The target was a histidine kinase, with the sequence: MASPSLVPEGPAIDFNHLERMTLGERGIEQEVLALFRTQLVDLLGRLEKLPREGMSLAHTLKGSARGVGAFAVGDAADQLERNLRAGVTVDADVATLRERVSDALQAIDERLRAR

The starting binder was a nanobody, numbered sequentially along its chain: QVQLVESGGGLVQAGGSLRLSCAASGRIADVYGLGWFRQAQGKEREFVATIRAITGTPYYTNSVKGRFTISRDDATNTVYLQMNSLKPEDTAIYYCAAIRLDDNGFLSILFIKYYWGQGTQVTVSS

A model of the two together, with the target as the first chain:
Amino acid sequence: MASPSLVPEGPAIDFNHLERMTLGERGIEQEVLALFRTQLVDLLGRLEKLPREGMSLAHTLKGSARGVGAFAVGDAADQLERNLRAGVTVDADVATLRERVSDALQAIDERLRAR
Amino acid sequence: QVQLVESGGGLVQAGGSLRLSCAASGRIADVYGLGWFRQAQGKEREFVATIRAITGTPYYTNSVKGRFTISRDDATNTVYLQMNSLKPEDTAIYYCAAIRLDDNGFLSILFIKYYWGQGTQVTVSS
Repeated sequence: MASPSLVPEGPAIDFNHLERMTLGERGIEQEVLALFRTQLVDLLGRLEKLPREGMSLAHTLKGSARGVGAFAVGDAADQLERNLRAGVTVDADVATLRERVSDALQAIDERLRAR
Repeated sequence: QVQLVESGGGLVQAGGSLRLSCAASGRIADVYGLGWFRQAQGKEREFVATIRAITGTPYYTNSVKGRFTISRDDATNTVYLQMNSLKPEDTAIYYCAAIRLDDNGFLSILFIKYYWGQGTQVTVSS
């Protein structure tokens, strides 16, 4: 999200989106969330080092986040990708992404541990 | 890149049995699972049974537990659904599916993708 006036609201992951994609096979949700959790940790950690492959990593994170319903992460990754492509400073974009990833990790952990 | 061919459907009386087969080919090594979904007239496609590709663990929707058995022959990449004690509400088109949780890309973009067979009709008369 490029607008400075927006405050992130609502759930970090749209679980209704994810549930619709499962067609009633509930094991898919658990597996997708576990895979996404691993990817979030790995890709954010690599992106914070501002590597040469940063656009590719941001692109993957954007696609995965939007696929599982983590739309705030997807938007932050998209903005990071765009600014990396434009060759401008991205410190704020990485900070925003870190914040959105933290929210998504918390939502995943709560969902996978639900009693 | 995944091809699925079903067979084994037909007409059967309630209480009878059928065995569905699904020959899978192409890039199936990295799938989450293979299995069966069904669609009755006027309803949405729904999960029936899946088998995890790596562990071989089966999962069933509640209405078929104890009556249906999913199995896989790794040598032929064929998935079977043994359907016993069939009921009229089991009447549907049965679709074989392969399920991927990525797009086969370099960094494995996560994505729920279904590959479908053509479907085979199962009709259970009372």

All structures and effects on binding are a prediction model's estimates, not measurements.

The first variant was Arg52→Tyr/Tyr59→Asp/Ile109→Thr/Tyr114→Arg. In the binder, Arg52 had no steady partner, Tyr59 grazed target Glu25, Ile109 lay against target Thr60 and Gly63, and Tyr114 touched target Leu23 while hydrogen-bonding to the backbone of Met21 and Thr22. The mutations yielded a binder predicted to grip far less firmly than the start. No reliable pose emerged to explain why.

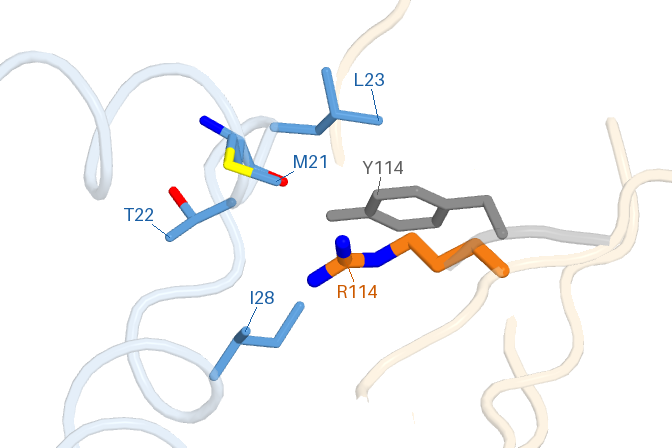
Tyr114→Arg is overlaid on the earlier pose near target Met21, Thr22 and Leu23, with the old side chain gray, the new one orange and target residues blue. Dashes in these pictures mark polar contacts in a single prediction; a bond that most other predictions lack is treated as absent in the text.

Leu107→Ile/Tyr114→Phe changed two CDR3 residues: the leucine resting on target Leu57 and the tyrosine bonded to the target backbone. This variant was predicted to bind better and became the best design so far. Ile107 reached target Leu43, Leu57 and Thr60, while Phe114 gave up the hydrogen bonds and sat against target Thr22, Leu23 and Ile28. Broader nonpolar packing may have outweighed the lost hydroxyl, although neither mutation was tested alone.

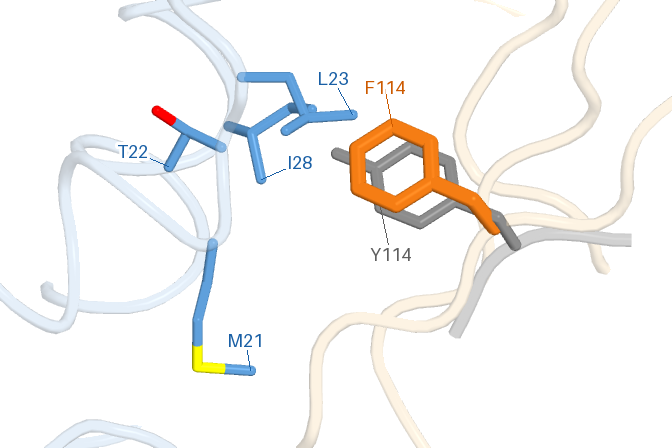
Tyr114→Phe is shown with target Met21, Thr22, Leu23 and Ile28.

In Leu34→Met/Asp103→Arg/Asn104→Ile/Ile112→Leu, only Ile112 had held steady contacts, with target Met21, Ile28 and Val32. This form was expected to grip far less tightly than the best design so far. It could not be placed with confidence, leaving the cause open.

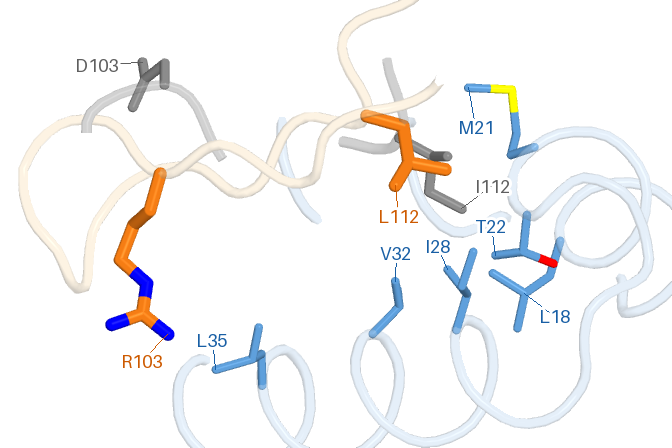
Ile112→Leu and Asp103→Arg are shown with target Met21, Ile28, Val32 and Leu35.

Tyr32→Lys/Arg52→Asn/Thr55→Gly/Pro58→Thr replaced a CDR1 tyrosine that touched target Ile28 and Glu31 and bonded to the Gly27 backbone. In CDR2, Arg52 by now formed a salt bridge with target Glu25, while binder Thr55 and Pro58 had no steady partners. The resulting binder had a far weaker computed grip. Losing the salt bridge may have contributed, but there was no dependable pose to check.

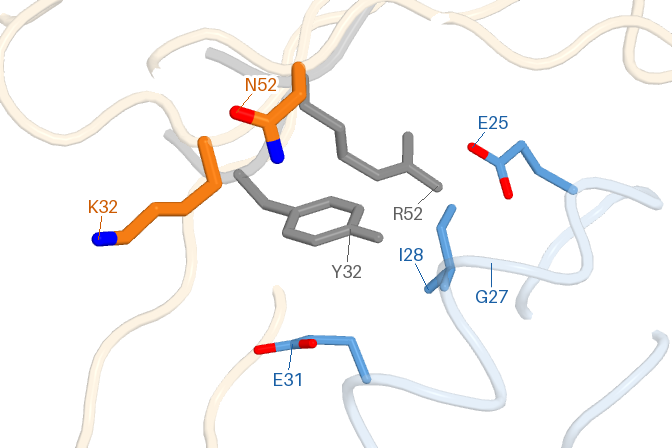
Tyr32→Lys and Arg52→Asn are overlaid on the earlier pose near target Glu25, Gly27, Ile28 and Glu31.

Arg52→Ser/Tyr59→Ile/Leu101→Gln/Phe114→Pro altered two neighbours of target Glu25, the leucine on target Glu31, Val32 and Leu35, and the ring beside target Leu23. Predicted binding was far worse, with no clear pose. Glutamine and proline plausibly suited these largely nonpolar sites poorly.

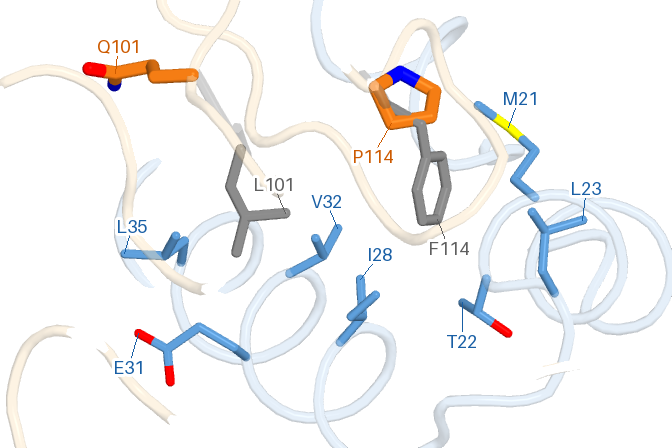
Leu101→Gln and Phe114→Pro are overlaid on the earlier pose near target Leu23, Ile28, Val32 and Leu35.

Thr50→His/Ile99→Trp/Ile109→Glu/Ile112→Leu replaced a threonine hydrogen-bonded to target Glu25 and isoleucines that together covered target Met21, Ile28, Val32, Thr60 and Gly63. This form was modelled as holding far less tightly. Its placement was uncertain, so added bulk and charge were only possible causes.

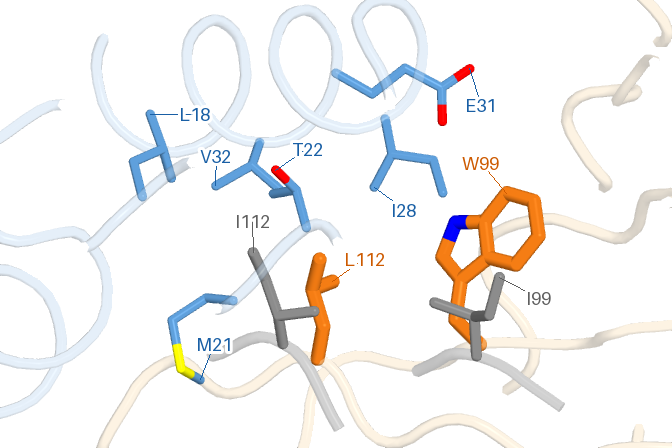
Ile112→Leu and Ile99→Trp are shown with target Met21, Ile28, Glu31 and Val32.

Tyr32→Ser/Ile107→Asn/Leu110→Ile/Ile112→Val changed the tyrosine on target Ile28 and Glu31 and the isoleucines by target Leu57 and Met21. Binder Leu110 had nestled among target Leu35, Phe36, Gln39 and Ser64, with a backbone hydrogen bond to Ser64. The mutations yielded a binder predicted to grip more firmly, and all were carried forward alongside Phe114.

Asn107 hydrogen-bonded to target Arg46 and made a backbone bond with Thr60. Ile110 kept the leucine's contacts, Val112 retained target Met21 and Ile28, and Ser32 only brushed the target. Binder Arg52 gained a salt bridge to target Glu31, perhaps using room vacated by the tyrosine, while binder Phe47 lost a backbone bond to target Leu23. The new polar pairings may explain the gain, but no mutation could be credited alone.

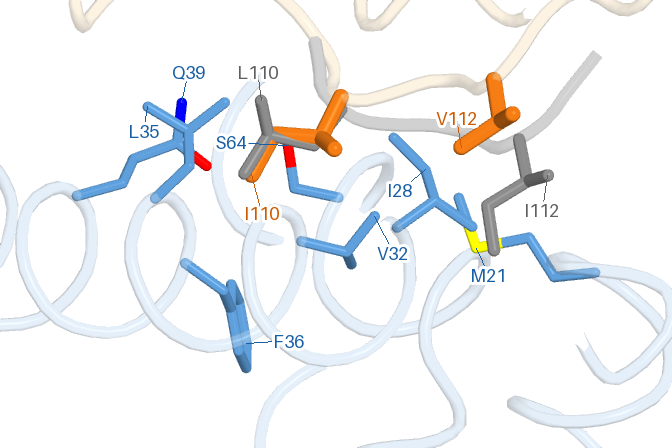
Leu110→Ile and Ile112→Val are shown with target Met21, Ile28, Leu35, Phe36, Gln39 and Ser64.

Arg52→Ser/Leu101→Phe/Ser108→Phe/Ile110→Gly replaced the bridging arginine, the leucine on target Glu31 and Leu35, a serine with a backbone bond to target Gln39, and the isoleucine against target Phe36. The variant was predicted to bind far worse. No trustworthy pose resulted, though serine cannot form salt bridges and glycine has no side chain to pack.

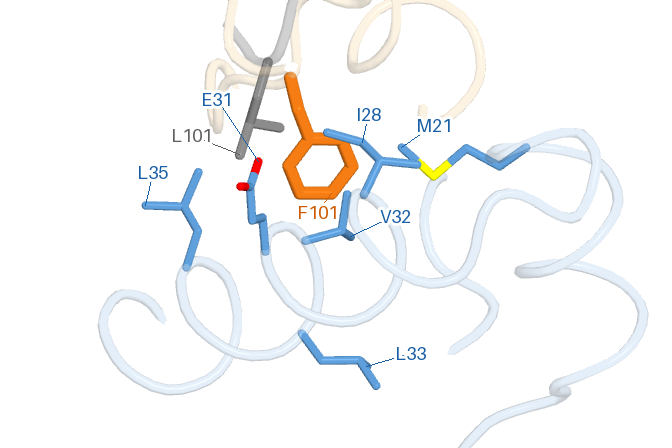
Leu101→Phe is overlaid on the earlier pose near target Glu31, Val32 and Leu35.

In Ile99→Leu/Asp102→Ser, the isoleucine had touched target Glu25 and Ile28, and the aspartate had no steady contact. This form was expected to grip far less tightly. Leu99 kept only target Ile28, and Ser102 grazed target Leu35. Binder Tyr59 lost its contact with target Arg26 and its hydrogen bond to Gln30, and binder Asp103 left target Leu35, suggesting that modest CDR3 changes had shifted the wider interface.

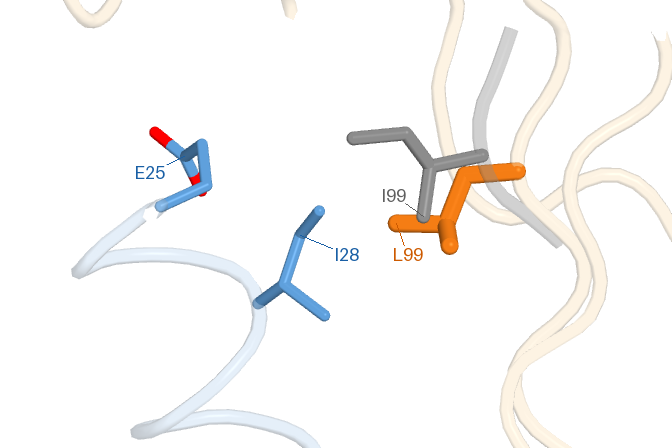
Ile99→Leu is shown with target Glu25 and Ile28.

Leu101→Thr/Asp103→Glu/Phe106→Trp/Ile110→Tyr changed the residues around target Leu35, along with Phe106, which lay on target Thr38 and Asp42 and made a backbone bond to Gln39. The resulting binder had a far weaker predicted grip. The larger rings may have crowded the target helix, but the pose was too uncertain to tell.

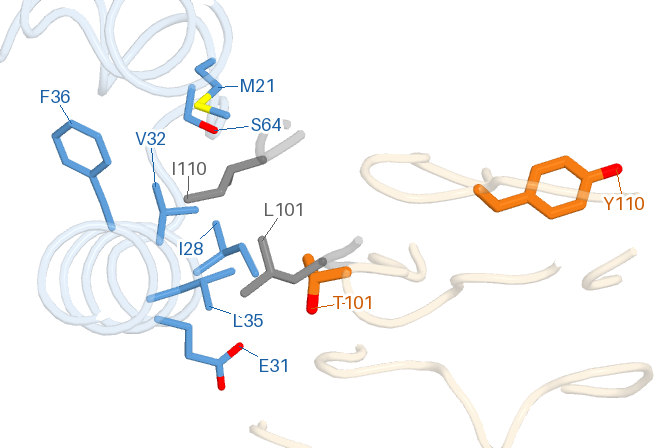
Ile110→Tyr and Leu101→Thr are overlaid on the earlier pose near target Glu31, Leu35, Phe36 and Ser64.

Ser32→Tyr/Arg52→Trp/Tyr59→Phe/Leu101→Val restored the CDR1 tyrosine. Arg52 had bridged target Glu25 and Glu31, Tyr59 had covered target Arg26 and Gly27 and hydrogen-bonded to Gln30, and Leu101 had touched target Glu31 and Leu35. Computed binding was far worse. Trp52 lay over target Gly27, Ile28 and Glu31, Phe59 touched target Gln30 without bonding, and Tyr32 and Val101 both met target Leu35. Packing apparently could not replace the lost polar pairings.

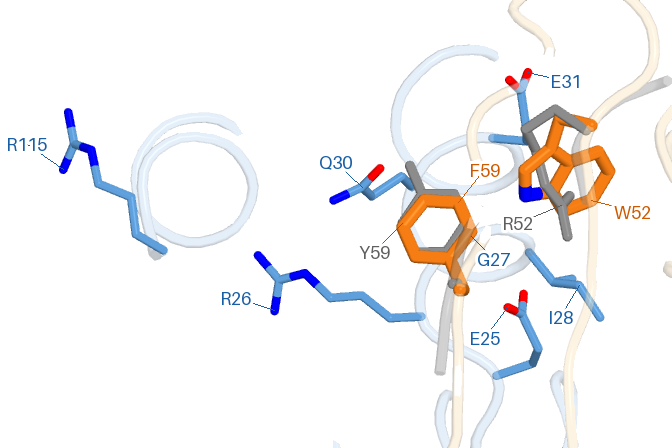
Arg52→Trp and Tyr59→Phe are shown with target Glu25, Gly27, Gln30 and Glu31.

Ser32→Asp/Phe106→Asp replaced the serine grazing target Ile28 and Glu31 and the ring on target Thr38 and Asp42. This form was predicted to grip far less tightly. Asp32 sat close to target Glu31, and Asp106 made no lasting contact. Repulsion from the acidic surface and the lost ring were both likely causes.

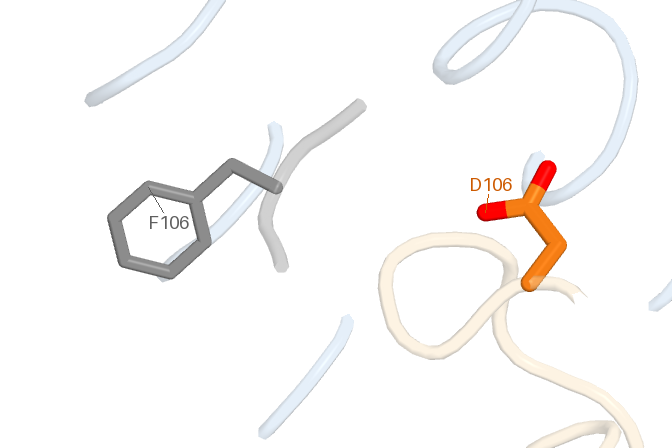
Phe106→Asp is shown with the old binder overlaid on the new pose and no target residue near enough to draw.

In Leu101→Ile/Ser108→Thr/Ile109→Gln/Val112→Tyr, the old residues' target partners included Leu35, Gln39, Thr60 and Met21, respectively. The mutations yielded a binder expected to hold far less firmly. Ile101 lost target Leu35 while gaining Ile28 and Val32, and Gln109 lost target Thr60. Thr108 kept the backbone bond, and Tyr112 added target Thr22 and Val32. The new contacts may have fitted less well, but they did not clearly explain so large a drop.

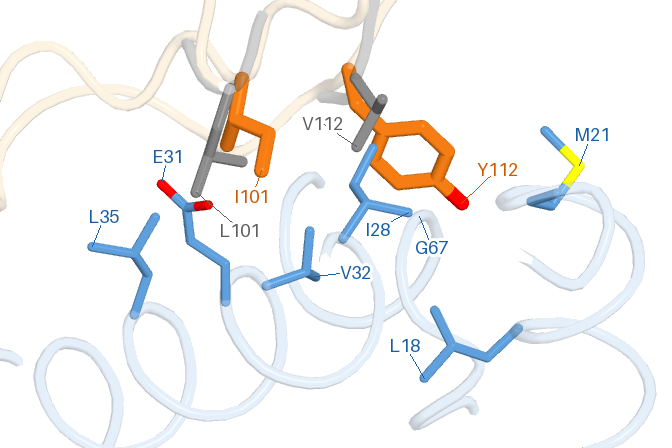
Val112→Tyr and Leu101→Ile are shown with target Met21, Ile28, Glu31, Val32 and Leu35.

Tyr59→His/Asn107→Gln exchanged the side chains hydrogen-bonded to target Gln30 and Arg46. The variant was predicted to bind far worse. Both bonds disappeared: His59 touched only target Gly27, and Gln107 leaned on target Leu57 while keeping the backbone bond with Thr60. These sites probably required the proper reach as well as polarity.

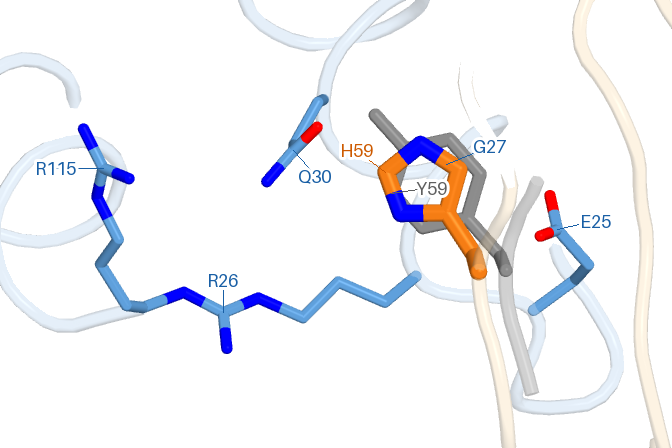
Tyr59→His is shown with target Arg26, Gly27 and Gln30.

Ala29→Phe/Ser32→Tyr/Arg52→Asn/Asn107→Gly changed two CDR1 residues with little or no contact, the bridging arginine, and the partner of target Arg46. This form was modelled as gripping far less tightly. Tyr32 bonded to the backbone of target Gly27 and Ile28, but Phe29 and Asn52 found no steady partners, and Gly107 only skimmed target Thr60. The lost interactions with charged target residues probably outweighed the new bonds.

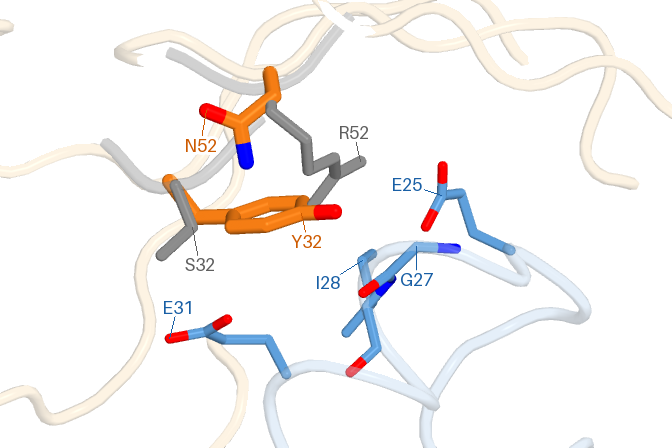
Ser32→Tyr and Arg52→Asn are shown with target Glu25, Gly27, Ile28 and Glu31.

Tyr59→Phe/Asp103→Tyr/Phe106→Ser/Ile110→Thr altered contacts along the target helix from Gln30 through Leu35 to Asp42. The resulting binder had a far weaker predicted grip. Phe59 kept only target Gly27, Tyr103 and Ser106 made glancing contacts, and Thr110 disengaged. Binder Arg52 also lost its bridge to target Glu25. Small polar residues at binder positions 106 and 110 likely loosened the hold of CDR3.

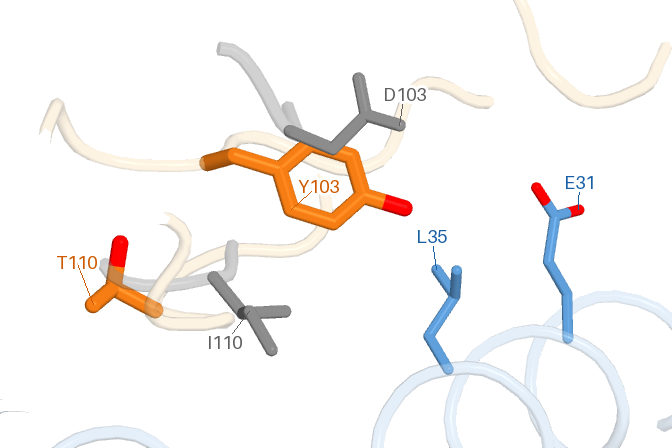
Ile110→Thr and Asp103→Tyr are shown near target Glu31 and Leu35, with the old binder overlaid on the new pose.

The best design overall was the seventh variant, which differed from the start by Tyr32→Ser/Leu107→Asn/Leu110→Ile/Ile112→Val/Tyr114→Phe. It had a confidently modelled interface and was predicted to bind far better than the starting nanobody.

Its sequence was: QVQLVESGGGLVQAGGSLRLSCAASGRIADVSGLGWFRQAQGKEREFVATIRAITGTPYYTNSVKGRFTISRDDATNTVYLQMNSLKPEDTAIYYCAAIRLDDNGFNSIIFVKFYWGQGTQVTVSS

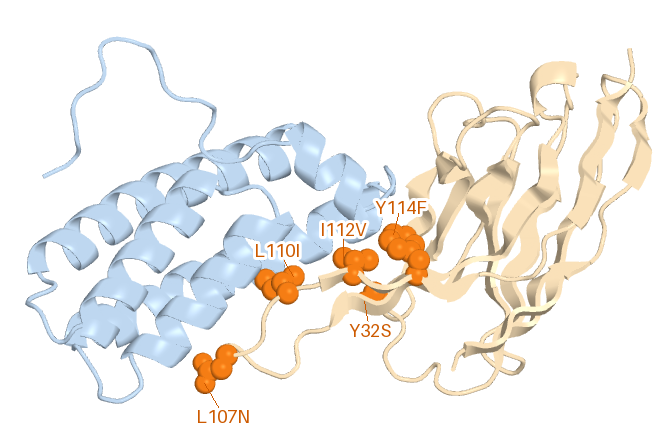
The final complex is shown with the target pale blue, the binder pale orange and side chains that differ from the start as orange spheres.

The predictions favored a binder that combined close nonpolar packing with precisely placed polar groups, although the grouped mutations made each position's role an inference. In CDR3, they favored leucine or isoleucine at 110 against target Leu35 and Phe36, supported by binder Ile99, Leu101, Phe106 and Ile109. Target Met21 and Ile28 suited a compact branched residue at binder position 112, and target Leu23 suited the rings of binder Phe37, Phe114 and Trp116.

The favored polar pairings were binder Arg52 with target Glu25 and Glu31, alongside a small neutral residue at binder position 32, and binder Thr50, Tyr59 and Asn107 with target Glu25, Gln30 and Arg46, respectively. The predictions argued against acidic residues facing target Glu31 or Asp42, against polar or bulkier replacements in the CDR3 packing positions, and against even conservative swaps that broke these side-chain pairings.